# Shaping an antibody interface against PqqD

The target is coenzyme PQQ synthesis protein D (PqqD) from Desulfobulbaceae.

Target sequence (its residues take no prefix): MNIKIKLNSIYRQADNIVTRKVMDETLLVPISGDLASMDELYTLNDTGAFIWQALDGTRTLAEIGKQLEQEYDTPLEAIEVDMLEIMSGLAGAGLIDGEA

Starting antibody Fv (heavy chain H: and light chain L:, each numbered sequentially): VH: EVQLQESGPSLVKPSQTLSLTCSVTGDSIADGPWSWIRKFPGNKLEYMGYIYSKDYTYYHPSLKSRISITRDTSKNQYYLQLNSVTTEDTATYYCASFFLDVWGAGTTVTVSS VL: DIVLTQSPATLSVTPGDSVSLSCRASQSVYRKLHWYQQKSHESPRLLIKYVSNLESGIPSRFSGSGSGTDFTLSINSVETEDFGMYFCQQSQNSPSTFGGGTKLEIK

Folding the sequences together gives this model.
Amino acid sequence: MNIKIKLNSIYRQADNIVTRKVMDETLLVPISGDLASMDELYTLNDTGAFIWQALDGTRTLAEIGKQLEQEYDTPLEAIEVDMLEIMSGLAGAGLIDGEA
Amino acid sequence: EVQLQESGPSLVKPSQTLSLTCSVTGDSIADGPWSWIRKFPGNKLEYMGYIYSKDYTYYHPSLKSRISITRDTSKNQYYLQLNSVTTEDTATYYCASFFLDVWGAGTTVTVSS
Amino acid sequence: DIVLTQSPATLSVTPGDSVSLSCRASQSVYRKLHWYQQKSHESPRLLIKYVSNLESGIPSRFSGSGSGTDFTLSINSVETEDFGMYFCQQSQNSPSTFGGGTKLEIK
């Protein structure tokens, strides 16, 4: 089932995903007893890591975007476009849950 | 279900402005960016740009001097305007969702002198 | 711009054959590589996002693999409805670009 990414929707991290910092990137690593190959690792920049940490099932993407706007001096529209792309990638990799 | 449909002229003369409309049903265009793509004879696809809001658009660098993408959220439509066309602008024009997972049927525009 | 080179340009097969279509990028697009099908007189149809993620409704005979600059779309046991054009697309760098296509046709 493909999760649709909408700014007015709420998402959360999938279960059993841990983060590891490698240099200046954040890796998402599944720990579900599956010895999945390293080619399934997902990397995030600082913006992606902020979004990932905010995916707790309580805020819409639009609300998270406004928090990012406060944290970074970047226009909200640029943040929201970047967020849509980041969330689409996370959904495609099976790393989030949320409403379709 | 999201659906998109292009409308506009099928024939435009060189130096004129090409104007196309995309009508969207099943979603609000106010809630994200929306794209225009074209396919040239010979199967070359070109991403032309998107509109997110009145004040936030993206245009392919080769088109920046001639392209305008606008929208009317009350009609749930967005528009492509391409100025000063030449025969090299002959193509099938598609509107599509931002993630390119939903496409319109396409409208073929011929630029002929 | 990132150039995507698809090969072969044309692939002639009999239904039931298994095939692989290549897409090579002029620089790394990491995993932001997507595949589309376009049949005659139809609009493009998204098949696969992010190298290997099948879109809903796409038959499981389609699969994708690769990373970086080298990507493959595979069709296991081609069906008659599979003939048409196949395009890859990268979304790593602006402008987003498409490959020149592979035509899959009946032998």
């Amino acid at each position: 089932m493909n999760i649709k990414i909408k700014l007015n929707s709420i998402y959360r991290q999938a279960d059993n995903i841990v983060t590891r910092k490698v240099m200046d990137e954040t890796l998402l690593v599944p720990i579900s007893g599956d010895l999945a190959s390293m080619d399934e690792l997902y990397t995030l920049n600082d913006t992606g890591a902020f979004i990932w940490q905010a995916l707790d099932g309580t805020r819409t993407l639009a609300e998270i975007g406004k928090q990012l706007e406060q944290e970074y001096d970047t226009p909200l529209e640029a943040i929201e476009v970047d967020m849509l792309e980041i969330m689409s990638g996370l959904a495609g990799a099976g790393l989030i849950d949320g409403e379709a | 279900e999201v659906q998109l449909q292009e409308s506009g002229p099928s024939l435009v003369k060189p130096s004129q402005t090409l104007s196309l409309t995309c009508s969207v049903t099943g979603d609000s265009i106010a809630d994200g960016p929306w794209s225009w793509i074209r396919k040239f004879p010979g199967n070359k696809l070109e991403y032309m740009g998107y509109i997110y809001s009145k004040d936030y658009t993206y245009y392919h660098p080769s088109l920046k001097s001639r392209i305008s993408i606008t929208r009317d959220t009350s009609k749930n439509q967005y528009y492509l305007q391409l100025n000063s066309v030449t025969t090299e602008d002959t193509a099938t024009y598609y509107c599509a969702s931002f993630f390119l997972d939903v496409w319109g049927a396409g409208t073929t525009v011929t630029v002929s002198s | 711009d990132i150039v995507l080179t698809q090969s072969p340009a044309t692939l002639s097969v009999t239904p039931g054959d298994s095939v692989s279509l290549s897409c090579r990028a002029s620089q790394s697009v990491y995993r932001k590589l997507h595949w589309y099908q376009q049949k005659s007189h139809e609009s493009p149809r998204l098949l696969i996002k992010y190298v290997s993620n099948l879109e809903s409704g796409i038959p499981s005979r389609f699969s994708g693999s690769g990373s970086g600059t080298d990507f493959t779309l595979s069709i296991n046991s081609v069906e008659t409805e599979d003939f048409g054009m196949y395009f890859c697309q990268q979304s790593q760098n602006s402008p987003s670009t498409f490959g020149g296509g592979t035509k899959l046709e009946i032998k």

All structures and changes in binding described here come from prediction, not from measurement.

## The heavy and light loops

Problem: What happens when H:tyrosine 52 goes to proline in CDR-H2 and H:phenylalanine 99 to tyrosine in CDR-H3?

Solution: The pair is expected to reduce affinity sharply, so the starting design remains the parent, the best design so far. In it, H:Tyr52 lies against Leu7, Glu77, Glu80 and Val81 and hydrogen-bonds to Glu80, while H:Phe99 covers Leu84, Glu85 and Ser88. The variant cannot be placed reliably on the target. Proline may distort its loop, but neither edit can be blamed alone.

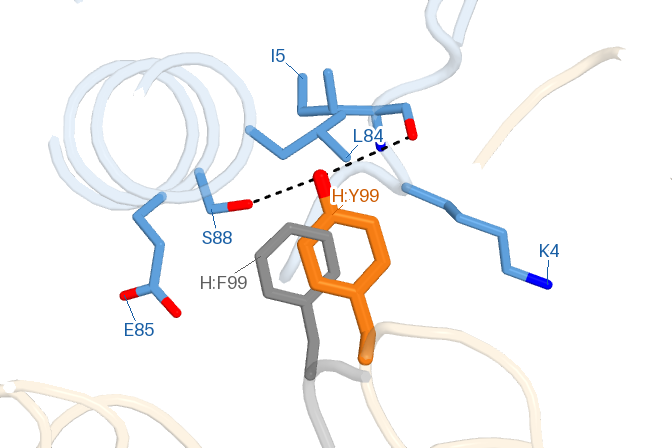
H:phenylalanine 99 (gray) to tyrosine (orange), with target Lys4, Ile5, Leu84, Glu85 and Ser88 in blue. Each close-up shows one of several predicted models, with close polar atoms joined by dashes; the description keeps to bonds found in a majority of the models.

Problem: How does the design respond to H:tyrosine 50 to leucine in CDR-H2, H:phenylalanine 99 to isoleucine, and L:tyrosine 50 to serine in CDR-L2?

Solution: A large reduction in affinity is expected, and the parent stays. H:Tyr50 originally touches Val81, while L:Tyr50 rests on Ser88 and Gly89 and hydrogen-bonds to Ser88. No trustworthy bound structure emerges, but removing three aromatic rings plausibly strips away too much packing surface.

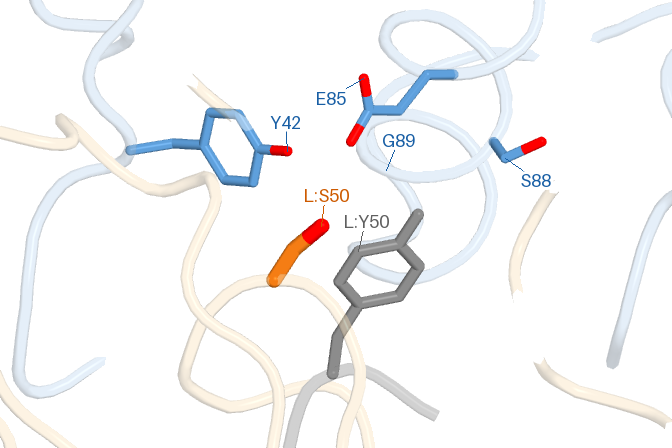
L:tyrosine 50 to serine, with target Tyr42, Glu85, Ser88 and Gly89.

Problem: What follows from H:alanine 30 to serine in CDR-H1, L:tyrosine 30 to phenylalanine in CDR-L1, and L:serine 56 to aspartate in CDR-L2?

Solution: This step is expected to enhance affinity, and all three edits enter the parent. Neither position 30 keeps steady contact with the target, before or after. L:Ser56 only touches Asn2, in the target's N-terminal loop, whereas L:Asp56, a good acceptor, adds a hydrogen bond to it. That bond may explain the gain, though the edits are not tested separately.

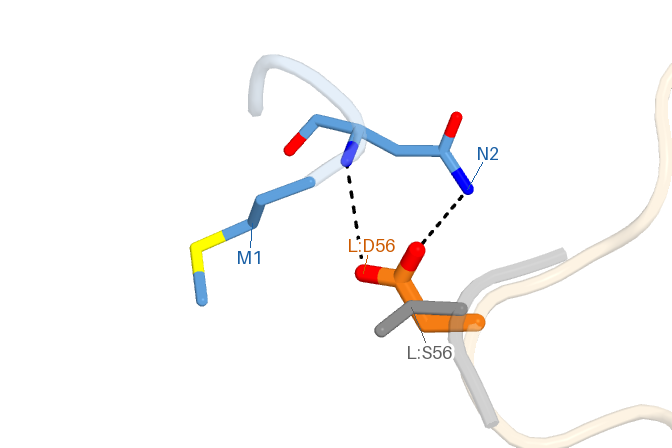
L:serine 56 to aspartate, with target Met1 and Asn2.

## Aromatic side chains along the target helix

Problem: What does L:tyrosine 50 to aspartate do?

Solution: It is expected to reduce affinity and is dropped. The ring lies over Ser88 and Gly89, but aspartate only grazes these residues and Gly92. Glycines leave a flat patch of helix, where a short, charged side chain probably offers little packing.

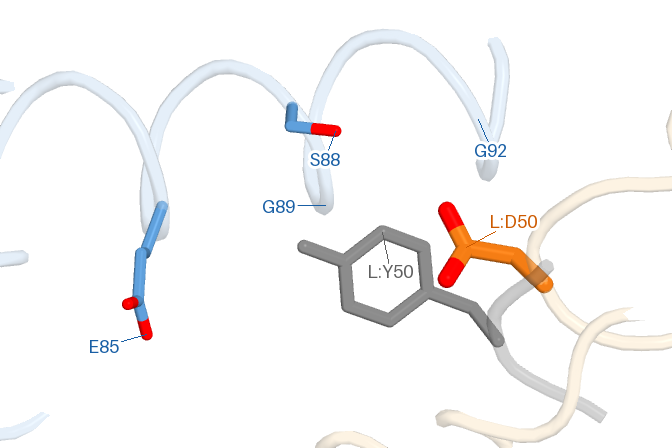
L:tyrosine 50 to aspartate, with target Glu85, Ser88, Gly89 and Gly92.

Problem: How does H:tyrosine 56 to phenylalanine, in CDR-H2, fare?

Solution: Predicted affinity is about the same, so the parent keeps tyrosine. Either ring sits against Glu77 and Ala78, suggesting that the hydroxyl matters little. Elsewhere, Lys4 gains a salt bridge with L:Glu55 but also comes near the like-charged L:Lys49.

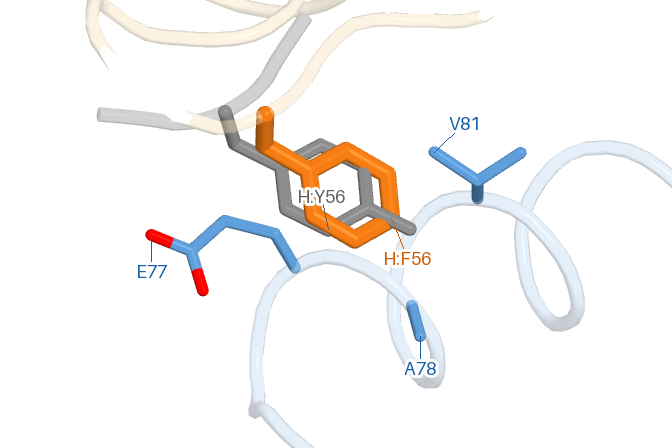
H:tyrosine 56 to phenylalanine, with target Glu77, Ala78 and Val81.

Problem: What comes of changing L:tyrosine 50 to valine?

Solution: Affinity is expected to hold steady, and the parent is unchanged. Contact shifts from Ser88 and Gly89 to Gly92 and Ala93. Set beside aspartate, this suggests that the position needs close packing but not necessarily a ring.

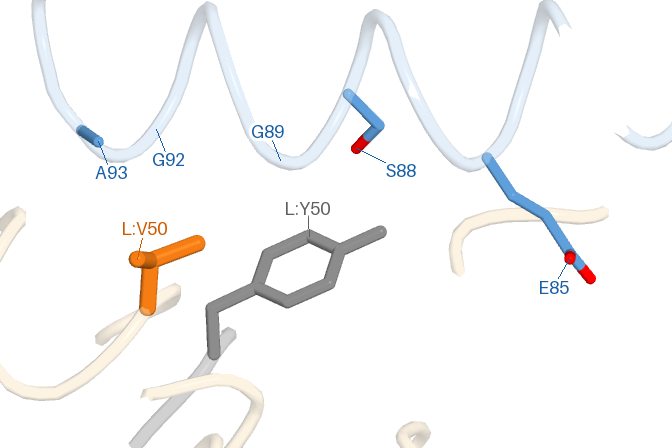
L:tyrosine 50 to valine, with target Ser88, Gly89, Gly92 and Ala93.

Problem: What if H:phenylalanine 99 goes to leucine while L:serine 52, in CDR-L2, goes to lysine?

Solution: Together they are expected to reduce affinity, so neither is kept. Leucine merely brushes Leu84 and Ser88, where phenylalanine sits snugly. L:Ser52 has no lasting target contact, while lysine reaches Glu40 to form a salt bridge. The lost packing may outweigh that charge pair, which must compete with water.

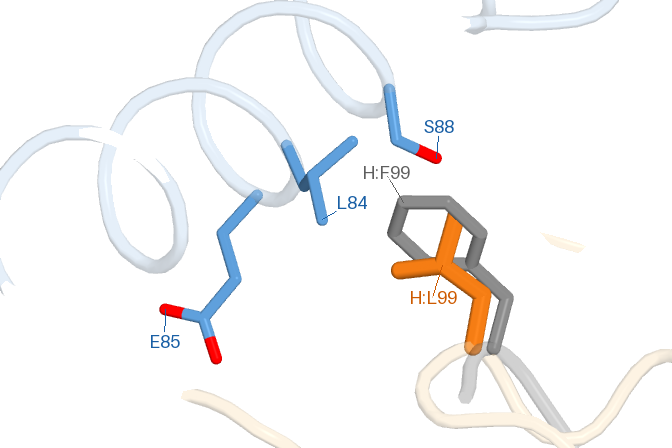
H:phenylalanine 99 to leucine, with target Leu84, Glu85 and Ser88.

Problem: What is the effect of H:phenylalanine 98 to lysine in CDR-H3?

Solution: Reduced affinity is expected, and phenylalanine stays. Its packing against Val81 and Glu85 gives way to a hydrogen bond from lysine to the Ile5 backbone, and H:Pro33 loses Leu84. H:Phe99 gains contact with Glu85, and salt bridges appear from H:Asp27 to Lys4 and from L:Lys32 to Glu85. These gains apparently cannot replace the nonpolar cover over Val81 and Leu84.

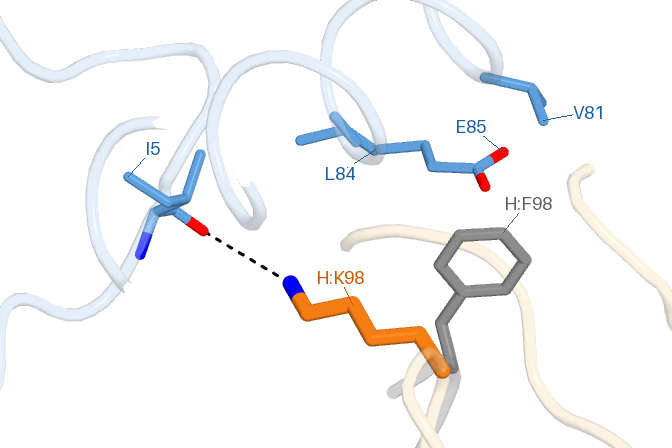
H:phenylalanine 98 to lysine, with target Ile5, Val81, Leu84 and Glu85.

## Small side chains in CDR-L2 and CDR-L3

Problem: How does L:asparagine 53 to valine affect the design?

Solution: The edit is expected to enhance affinity and joins the parent. Both side chains touch Gly92 from CDR-L2, so the contacts alone do not explain the gain. Valine may simply shed water more easily than an amide when it meets this flat patch.

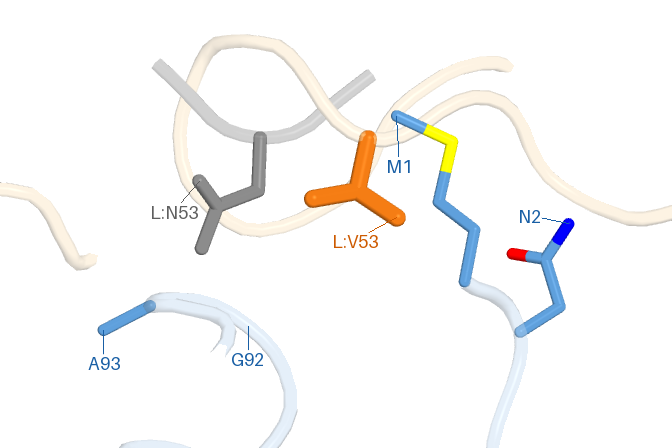
L:asparagine 53 to valine, with target Met1, Asn2, Gly92 and Ala93.

Problem: What about L:serine 96 to alanine in CDR-L3?

Solution: No real change in affinity is expected, and serine remains. Neither residue steadily engages the target.

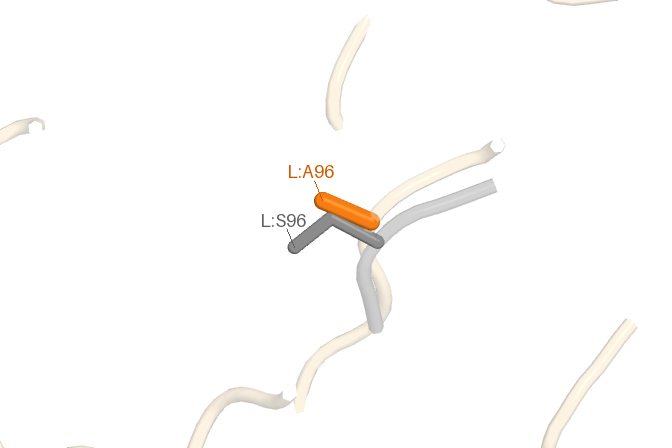
L:serine 96 to alanine, with no target residue near enough to draw.

## The heavy loops and the target's N-terminus

Problem: What results from H:glycine 32 to tyrosine in CDR-H1, together with H:tyrosine 52 to methionine?

Solution: Enhanced affinity is expected, and both edits are carried forward. Where glycine makes no stable contact, H:Tyr32 lays a ring against the nonpolar Leu84. H:Met52 still packs against Glu77, Glu80 and Val81, though without the hydrogen bond to Glu80. H:Tyr50 takes over contact with Val81 from H:Tyr56, and H:Phe99 picks up Glu85.

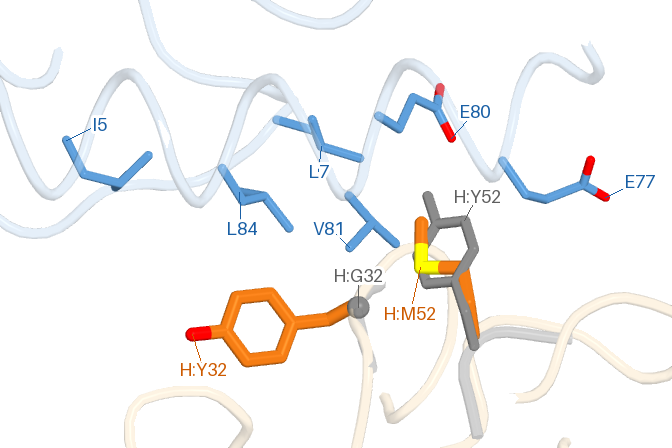
H:glycine 32 to tyrosine and H:tyrosine 52 to methionine, with target Glu77, Glu80, Val81 and Leu84.

Problem: What happens on returning H:methionine 52 to tyrosine?

Solution: Expected affinity hardly moves, so methionine stays. Tyrosine keeps methionine's contacts, adds Leu7 and restores the Glu80 hydrogen bond, while H:Tyr56 regains Val81. Because the two residues perform alike here, H:Tyr32 is the likelier source of the previous step's gain.

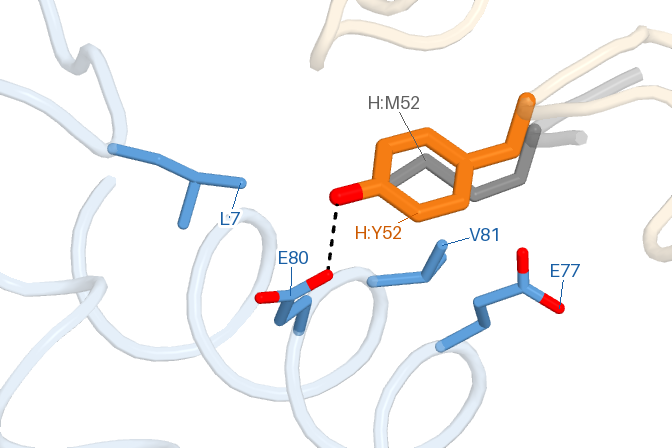
H:methionine 52 to tyrosine, with target Leu7, Glu77, Glu80 and Val81.

Problem: How do H:phenylalanine 99 to tyrosine and L:aspartate 56 to glutamine fare together?

Solution: They are expected to reduce affinity and are set aside. H:Tyr99 keeps Leu84 and Ser88, trades Glu85 for Ile5 and hydrogen-bonds to the Leu84 backbone, but H:Tyr32 loses Leu84. L:Gln56 scarcely reaches Asn2, giving up aspartate's hydrogen bonds to its side chain and backbone, and L:Lys49 also loses Asn2. Either site could be responsible.

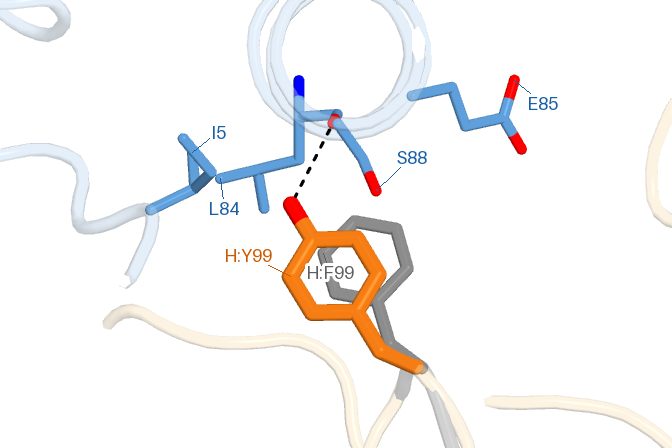
H:phenylalanine 99 to tyrosine, with target Ile5, Leu84, Glu85 and Ser88.

Problem: What if H:methionine 52 to tyrosine is combined with L:serine 96 to alanine?

Solution: This step is expected to leave affinity much as it is, and the parent stands. Tyrosine covers the same residues as methionine and bonds to Glu80, H:Tyr56 again reaches Val81, and L:Ala96 finds no steady partner. The result matches that of each edit alone.

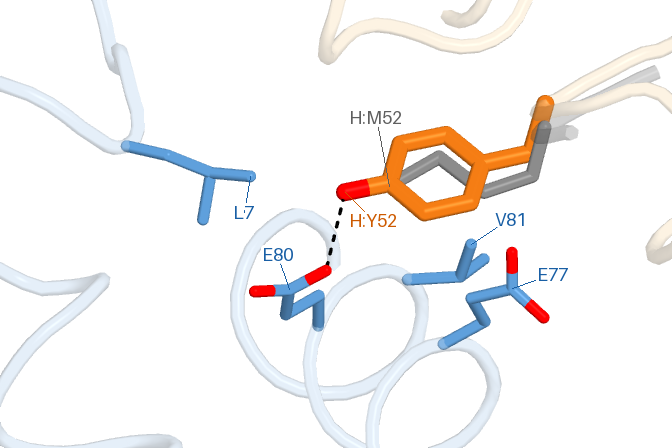
H:methionine 52 to tyrosine, beside target Leu7, Glu77, Glu80 and Val81.

Problem: What follows from H:tyrosine 56 to proline with L:aspartate 56 to glutamate?

Solution: The combination is expected to reduce affinity greatly and is discarded. In the parent, H:Tyr56 covers Glu77 and Ala78 while L:Asp56 bonds to Asn2. The variant's placement is too uncertain to show new contacts. Proline removes an aromatic ring and may bend CDR-H2, and the longer glutamate may fit Asn2 poorly.

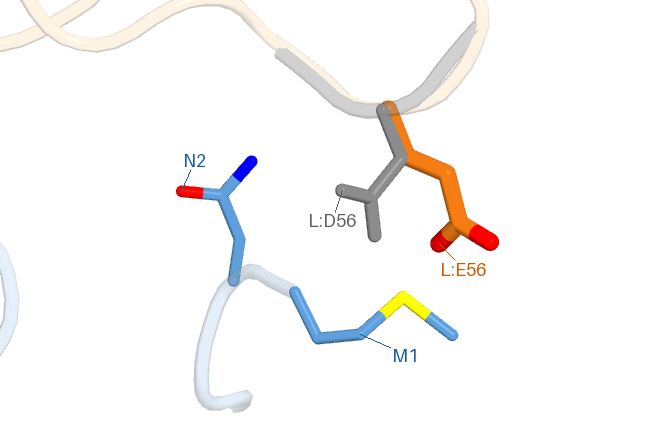
L:aspartate 56 to glutamate, laid onto the parent's pose, with target Met1 and Asn2.

## The whole interface

The best design overall is the parent formed when H:Tyr32 and H:Met52 arrive: VH: EVQLQESGPSLVKPSQTLSLTCSVTGDSISDYPWSWIRKFPGNKLEYMGYIMSKDYTYYHPSLKSRISITRDTSKNQYYLQLNSVTTEDTATYYCASFFLDVWGAGTTVTVSS VL: DIVLTQSPATLSVTPGDSVSLSCRASQSVFRKLHWYQQKSHESPRLLIKYVSVLEDGIPSRFSGSGSGTDFTLSINSVETEDFGMYFCQQSQNSPSTFGGGTKLEIK

It also carries H:Ser30, L:Phe30, L:Val53 and L:Asp56. Together, the edits are expected to enhance affinity greatly over the start, and the interface is modelled with confidence.

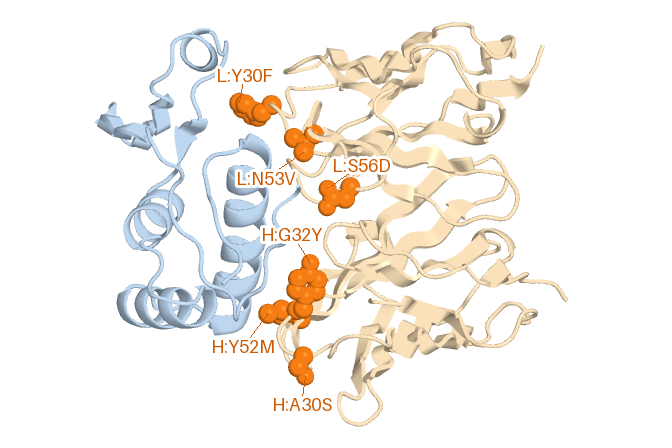
The final complex, with the target pale blue, the binder pale orange and side chains that differ from the start as orange spheres.

The predictions favor broad, largely nonpolar cover of the target's helical surface from Glu77 to Gly92. H:Tyr32, H:Pro33, H:Tyr50, H:Phe98 and H:Phe99 surround its middle, from Val81 to Ser88. Near Glu77, methionine or tyrosine suits H:52, and tyrosine or phenylalanine suits H:56. Over the glycine patch, the preference is for tyrosine or valine at L:50 and valine at L:53. Polar partners belong at the N-terminal loop, where L:Asp56 hydrogen-bonds to Asn2, and H:Asp101 and L:Glu55 pair with Lys4.

The predictions disfavor swapping the rings at H:98 or L:50 for the charged residues tried. Prolines in CDR-H2 and replacements of H:Phe99 or L:Asp56 also look risky, though they appear only alongside other edits. On this target, a new salt bridge or hydrogen bond is not expected to repay lost packing on the helix.